# Designing a minibinder for a putative phage repressor

Target, a putative Bacteroidota phage repressor or one domain of it: MLKGSDVVAEPSKDGTGIPLIPVEAMAGYFAGEQTVLLQECDRYVVPAFRNADFLIHVRGDSMIPHYYSGDMVACKMLSLTDIFFQWGKVYVINTDQGALIKKVEQGTTDESITLVSENEKYKPFEISRRGIYQIAIVIGVIRAE

Starting binder, 63 residues: QSLEDFSPEMVEKIRAFLDENPELYSEKSSSISRIFFLLMGVKELGYSMKQIRSVALLIKAEQ

Predicted starting complex, target first:
């Protein structure tokens, strides 16, 4: 069970709850990994974020000090066709380069967005909205103390 | 297991979903892209990830 501050996430065994993206899927491998992908996701009951569509672990240090590697974030999937970006919020963005967890700011055009790491070691970069396959907004974090 | 093990309604809804999202389920899609495809299917169609995967693989096997 993961527990930080006021947020509780409890494992679920009955097929209910919010699926956690498997770590094997985060490795970025293609198609030959179907068996890994289609094994059951671990599921968690997260009362504070019941409207989340999935959980995913933060990997690496690009979002420190906002998120640390190993943090679990609760995410809500959004429609790309009518999305209204909340500038300065953190999103999970699936692209050709894999799934990214970044703060999103305005791009230089209406067809682009700027991806910002909280860790200043990593420089902001811009992507075309057409390069986004799916997008979700981070609505919460579950962090063990 | 065959497509006849699933309701015709489920099969046709998943087939339509595959037709609308060909890049996300192709054999060249990444592991994470396949999971996002399944999550979108759960959200839009209301079937389980396992059901959507099973039917989608059987549909692809017909091709």
């Amino acid at each position: 069970m993961l527990k930080g501050s006021d947020v509780v996430a409890e494992p679920s065994k009955d097929g209910t709850g919010i699926p956690l993206i498997p770590v094997e899927a985060m490795a970025g491998y293609f198609a030959g990994e179907q068996t890994v992908l289609l094994q059951e996701c671990d599921r968690y009951v997260v009362p504070a974020f019941r409207n989340a569509d999935f959980l995913i672990h933060v990997r690496g240090d690009s979002m420190i000090p906002h998120y640390y590697s190993g943090d679990m974030v609760a995410c809500k999937m959004l429609s790309l066709t009518d999305i209204f970006f909340q500038w300065g919020k953190v999103y999970v963005i699936n692209t050709d380069q894999g799934a990214l967890i970044k703060k999103v700011e305005q791009g230089t055009t209406d067809e682009s967005i700027t991806l910002v790491s909280e860790n200043e070691k990593y420089k902001p970069f811009e992507i075309s909205r057409r390069g986004i396959y799916q997008i979700a907004i981070v609505i919460g974090v579950i962090r063990a103390e | 297991q065959s497509l006849e093990d699933f309701s015709p309604e489920m099969v046709e809804k998943i087939r339509a979903f595959l037709d609308e999202n060909p890049e996300l389920y192709s054999e060249k899609s990444s592991s994470i892209s396949r999971i996002f495809f399944l999550l979108m299917g759960v959200k839009e169609l209301g079937y389980s990830m396992k059901q959507i995967r099973s039917v989608a693989l059987l549909i692809k096997a017909e091709q």

The site combines target strand residues (D53, F54, K76, M77, N94, Q134), loop residues (P19, I21, L37) and short helical stretches (A25, M26, L38, Q39). The binder's second helix lies against it.

All structures and outcomes are computed, with a predicted interface score judging each design in place of an experiment. Each candidate is made from, and compared with, the best design so far, called the template. Changes always refer to binder residues.

## Candidate 1: L57K

Problem: Binder L57, in helix 3, has no steady contact with the target. What does lysine do here?

Solution: Predicted binding is greatly reduced, and no reliable complex emerges. Contacts do not explain this; the leucine may support the binder's own fold.

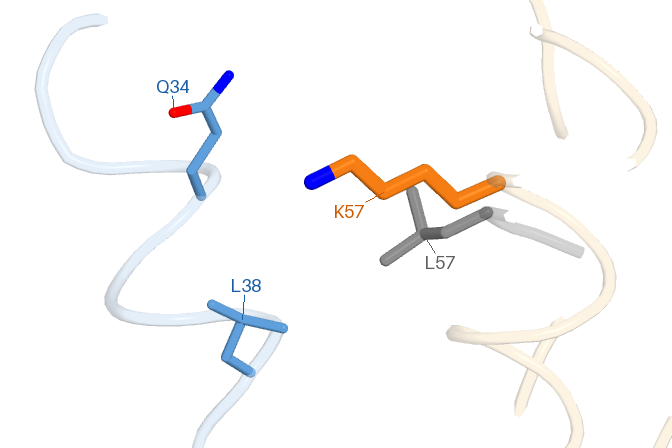
L57K near target Q34 and L38, with the old side chain gray, the new one orange and target residues blue. Here and below, any dashes link polar atoms that lie close in one sampled model; a bond that most other predictions lack is treated as absent in the text.

## Candidate 2: L39M

Problem: Binder L39, in helix 2, rests against target F54 and M77. How does methionine compare?

Solution: It is predicted to be strongly deleterious, leaving the binder's placement uncertain. Both residues are hydrophobic, so shape probably matters: a flexible, unbranched chain may fit this patch poorly.

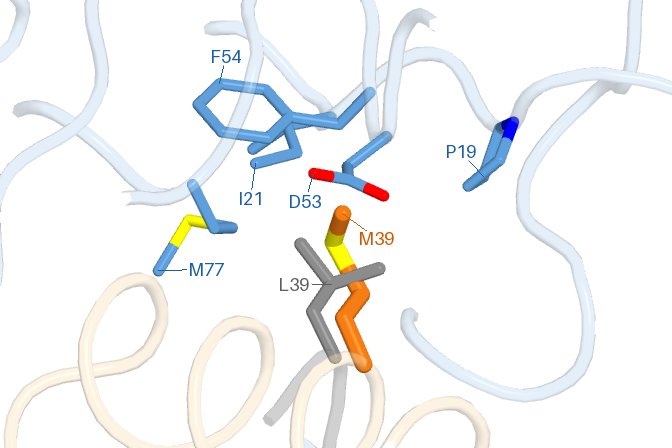
L39M with target P19, I21, D53, F54 and M77.

## Candidate 3: K43A

Problem: Binder K43, in helix 2, forms a salt bridge with target D53 but lies near positively charged target K76. What follows from K43A?

Solution: Predicted affinity decreases, and the docking becomes unreliable. The salt bridge seems to be worth more than any relief from repulsion.

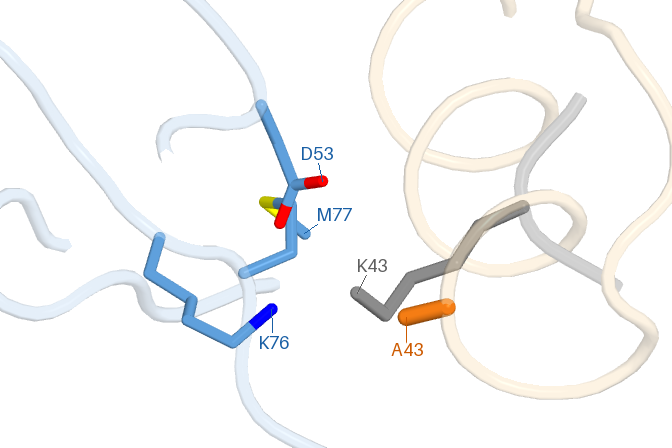
K43A with target D53, K76 and M77.

## Candidate 4: S33P, F36M, K43V

Problem: In binder helix 2, S33 hydrogen-bonds to target N94, F36 contacts target F54, M77, N94 and Q134, and K43 pairs with target D53. What happens when all three change?

Solution: The candidate is far inferior by the score and has no dependable pose. It gives up a hydroxyl, an aromatic ring and a charge together, so the blame cannot be apportioned.

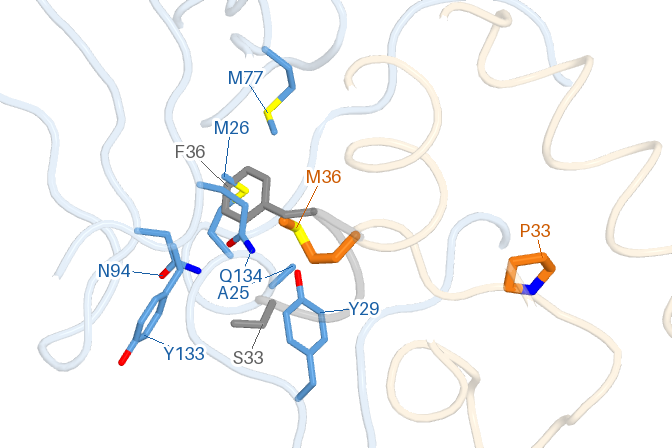
F36M and S33P with target residues including M77, N94 and Q134.

## Candidate 5: S30D, S31G, R34D

Problem: Binder loop residue S30 grazes target Y29 and F30. In helix 2, S31 meets target A25 and L37, while R34 brushes target A31. How do two aspartates and a glycine fare?

Solution: Predicted binding falls sharply, with no trustworthy pose. Glycine may loosen the start of the helix, or the added negative charge may be unwelcome.

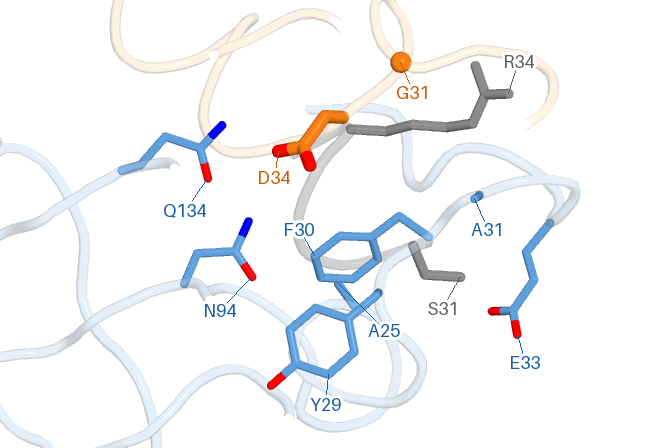
R34D and S31G with target residues including A25, Y29, F30 and A31.

## Candidate 6: L39I

Problem: Binder L39 lies against target F54 and M77. What does its isomer, isoleucine, do?

Solution: Predicted binding is improved, and L39I enters the template. I39 keeps both contacts and adds target P19 and D53, although binder I35 loses target I21. Branching nearer the backbone apparently suits this patch better than the shape of leucine or methionine.

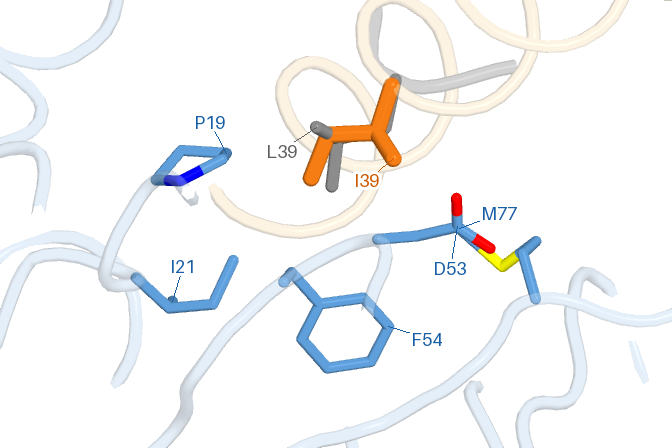
L39I with target P19, I21, D53, F54 and M77.

## Candidate 7: E27I, I35W, L38F

Problem: Binder loop residue E27 skims target A31. In helix 2, I35 touches target P22 and L38 has no lasting contact. What is the effect of these three hydrophobic replacements?

Solution: Predicted affinity decreases steeply, and the model cannot place the binder with confidence. The two aromatic rings may crowd the interface, though neither is tested alone.

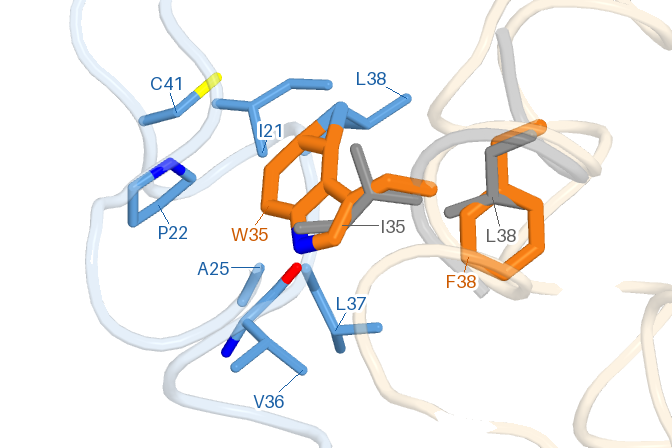
I35W and L38F with target residues including I21, P22, V36 and L38.

## Candidate 8: S33E, F36Y, S54E

Problem: Binder S33 hydrogen-bonds to target N94, F36 nestles among target I21, F54, M77, N94 and Q134, and S54 in helix 3 has no steady partner. How does this set perform?

Solution: It is predicted to diminish binding greatly, and the pose is unresolved. Glutamate may be too long to replace serine's bond, or tyrosine's hydroxyl may be hard to bury.

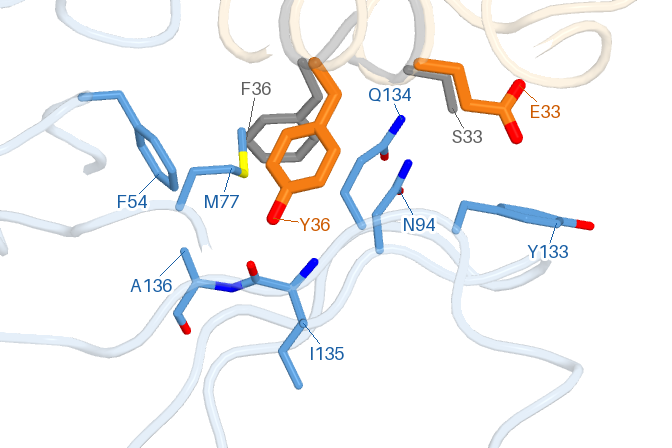
F36Y and S33E, laid onto the template's pose, with target residues including F54, M77, N94 and Q134.

## Candidate 9: K43D

Problem: Binder K43 contacts target M77 and forms a salt bridge with target D53, close to target K76. What does reversing its charge do?

Solution: The reversal is predicted to be highly deleterious, with no reliable docking. Aspartate probably repels target D53 without gaining enough from K76, which would also explain why it costs more than alanine did.

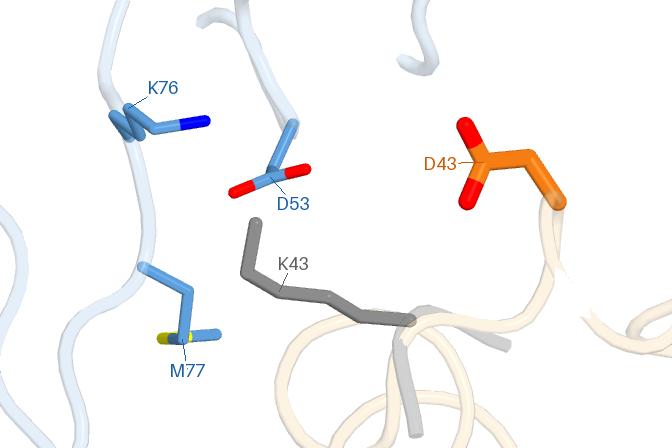
K43D, laid onto the template's pose, with target D53, K76 and M77.

## Candidate 10: L24I, Q51E

Problem: Binder loop residue L24 leans on target Q134, while Q51 in helix 3 makes no steady contact. How do isoleucine and glutamate fare?

Solution: The pair is superior by the score, and both changes join the template. Neither new residue touches the target consistently, and binder I39 loses target M77, so contacts leave the gain unexplained.

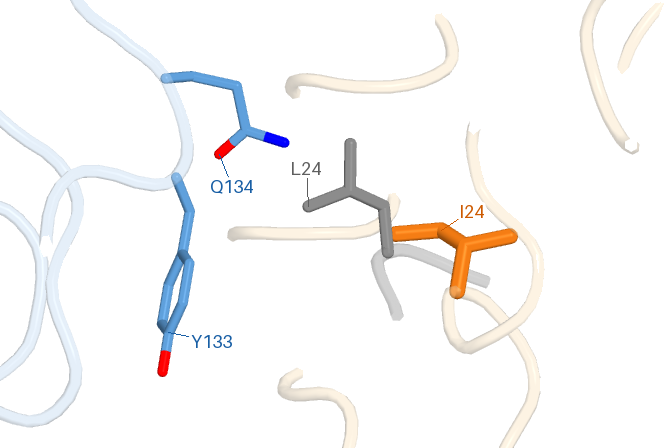
L24I with target Y133 and Q134.

## Candidate 11: I35V, I39A, M40Q

Problem: Along binder helix 2, I35 touches target P22, I39 touches target P19, D53 and F54, and M40 touches target M77. What follows from two smaller side chains and a polar one?

Solution: Predicted binding is much reduced, and the binder adopts a different pose. V35 now meets target I21, V23 and F54, A39 meets target F54 and M77, and Q40 stays on target M77. The original arrangement may need more hydrophobic bulk.

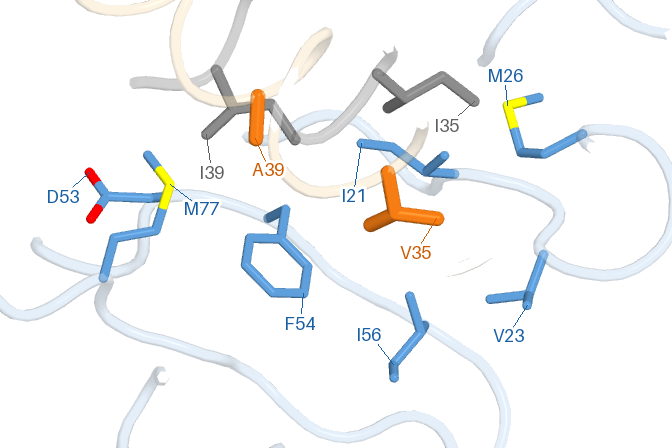
I35V and I39A with target residues including I21, V23, F54 and M77.

## Candidate 12: S30T, M40P

Problem: Binder S30 lightly touches target Y29 and F30, and M40 rests on target M77. What do threonine and proline do?

Solution: Predicted affinity drops heavily, and no convincing complex forms. Proline is the likelier culprit, since it breaks backbone hydrogen bonding within a helix, but the changes are not separated.

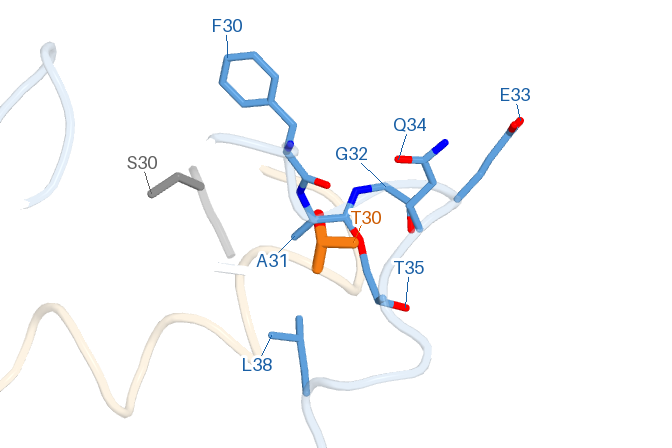
S30T, laid onto the template's pose, with target residues including F30, A31 and Q34.

## Candidate 13: I24L, I32G, M49I

Problem: Binder I24 has no steady contact, I32 in helix 2 lies on target I21 and A25, and M49 in helix 3 reaches target P19. How does this trio compare?

Solution: It is far inferior by the score, with the pose in doubt. Earlier templates tolerated L24, so suspicion falls on glycine stripping away a hydrophobic contact or isoleucine lacking methionine's reach.

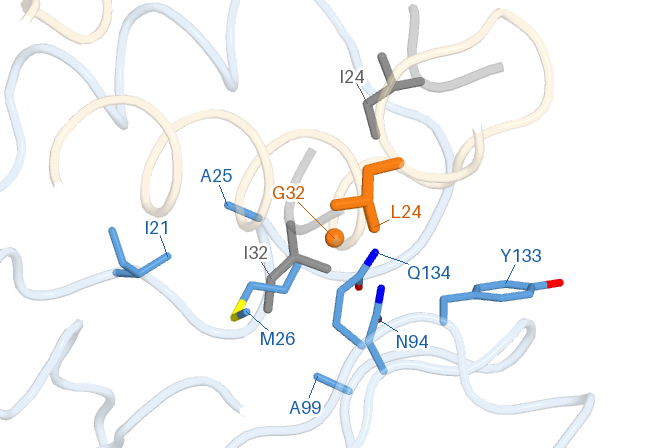
I32G and I24L with target residues including I21, A25 and Q134.

## Candidate 14: K43R, I52V, R53E

Problem: Binder K43 contacts target D53 and M77. In helix 3, I52 has no steady partner and R53 touches target L38. What do these changes do together?

Solution: They are predicted to boost binding, and all three pass into the template. R43 keeps the salt bridge and adds a hydrogen bond to the backbone of target M77. E53 lies against target L37, L38 and Q39, hydrogen-bonding to the backbones of the last two and to the Q39 side chain. V52 makes no steady contact.

Elsewhere, binder S31 trades target A25 and Y29 for backbone bonds to target Q34 and V36, I32 gains target M26, and I35 loses target P22. The new hydrogen bonds plausibly drive the gain, but no single change can be credited.

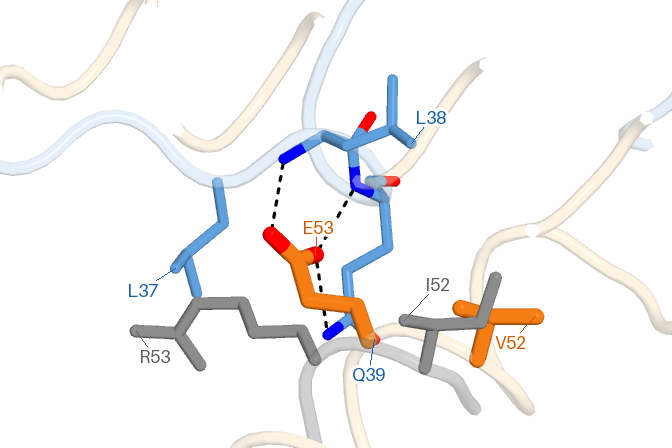
R53E and I52V with target L37, L38 and Q39.

## Candidate 15: S33D, E53R

Problem: Binder S33 hydrogen-bonds to target N94 and, through its backbone, to target Q134. Binder E53 bonds to target L38 and Q39. What happens with aspartate and arginine?

Solution: Predicted binding is severely reduced, and the placement is unreliable. Arginine cannot accept hydrogen bonds as glutamate does, but earlier templates docked with R53, so S33D may well contribute.

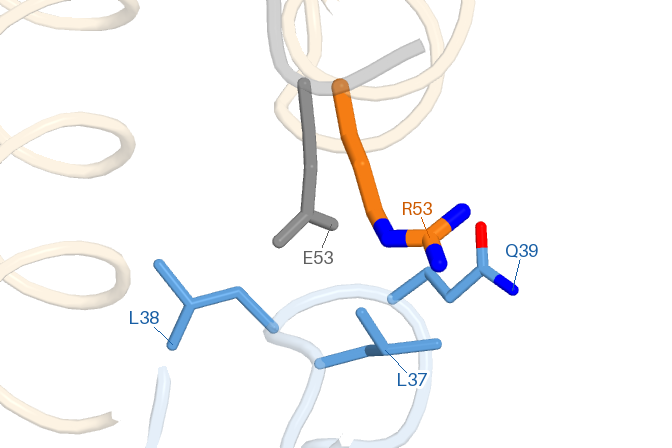
E53R with target L37, L38 and Q39.

## Candidate 16: F36I

Problem: Binder F36 sits among target I21, F54, M77, N94, A99 and Q134. How does isoleucine compare?

Solution: This single change is predicted to be strongly deleterious. I36 retains target F54, M77 and Q134 but loses I21, N94 and A99, while binder S31 regains target A25. The pocket seems to need phenylalanine's broad ring to fill it.

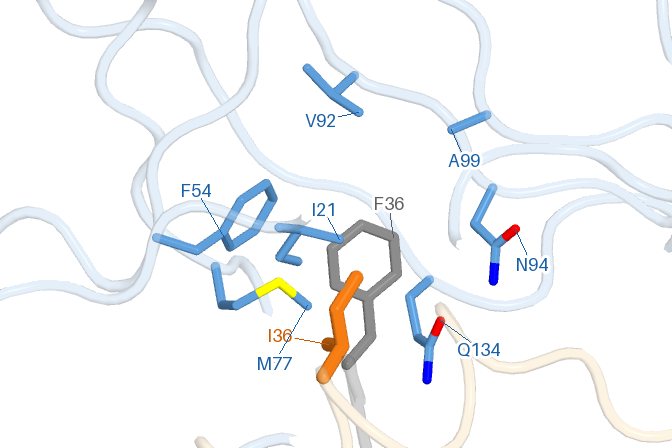
F36I with target I21, F54, M77, V92, N94, A99 and Q134.

## Candidate 17: M49W, E53I

Problem: Binder M49 contacts target P19, L38 and R43, and binder E53 hydrogen-bonds to target L38 and Q39. What do tryptophan and isoleucine do?

Solution: Predicted affinity decreases markedly, with no credible pose. Isoleucine cannot make glutamate's side-chain bonds, and tryptophan may be too bulky; either could be responsible.

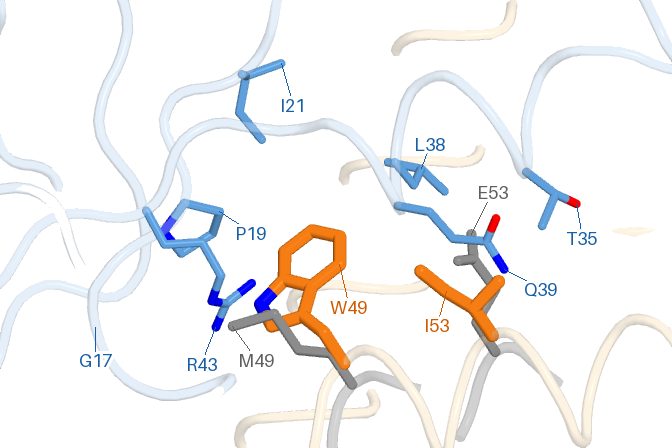
M49W and E53I with target residues including P19, L38, Q39 and R43.

## Candidate 18: K50S, S54N

Problem: In binder helix 3, K50 rests against target Q39 and S54 just brushes it. How do serine and asparagine fare?

Solution: Predicted binding is reduced. Neither new residue keeps a steady contact. Binder M49 shifts from target P19 and R43 toward target Q39, and binder E53 loses target L37. Lysine's long chain may help seat this helix.

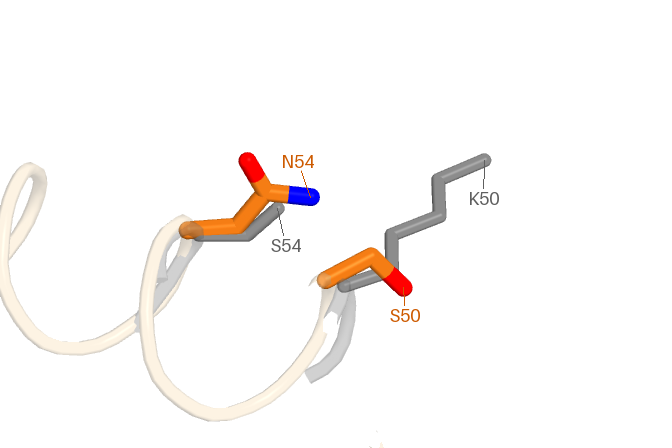
K50S and S54N, with the template laid onto the new pose and no target residue close enough to draw.

## The resulting design

Candidate 14 is the best overall, carrying L24I, L39I, K43R, Q51E, I52V and R53E. It is far superior to the start by the score, and its interface is predicted with confidence.

Final sequence: QSLEDFSPEMVEKIRAFLDENPEIYSEKSSSISRIFFLIMGVRELGYSMKEVESVALLIKAEQ

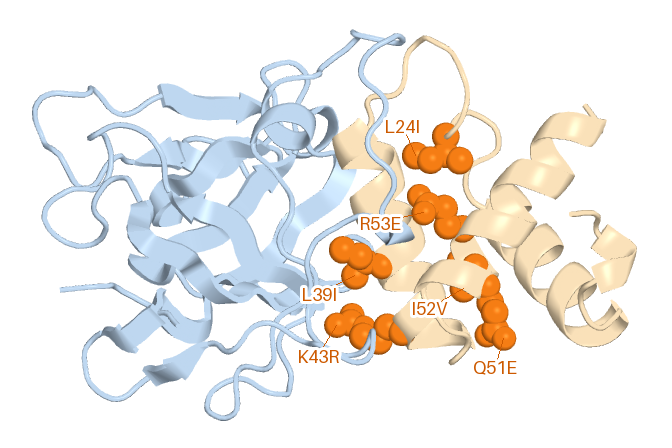
The final complex, with the target pale blue, the binder pale orange and side chains that differ from the start as orange spheres.

## What this target wants

The predictions favor a hydrophobic face on binder helix 2. Single changes support phenylalanine at 36, in the pocket around target F54, M77 and N94, and isoleucine at 39, beside target F54. Binder I32, I35 and M40 extend this face. Position 43 favors a long, positive side chain that reaches target D53.

Evidence for the remaining positions comes from combined changes. The favored design has small hydrogen-bonding serines at 31 and 33. Its helix 3 sets M49 against target P19 and L38, K50 against target Q39, and an acceptor, E53, against the backbone of target L38 and Q39.

The predictions disfavor isoleucine at 36, methionine at 39, loss or reversal of the charge at 43, and lysine at 57, even though L57 has no steady target contact. Less certainly, they argue against proline or glycine in helix 2, acidic residues at 33, and tryptophan at 35 or 49.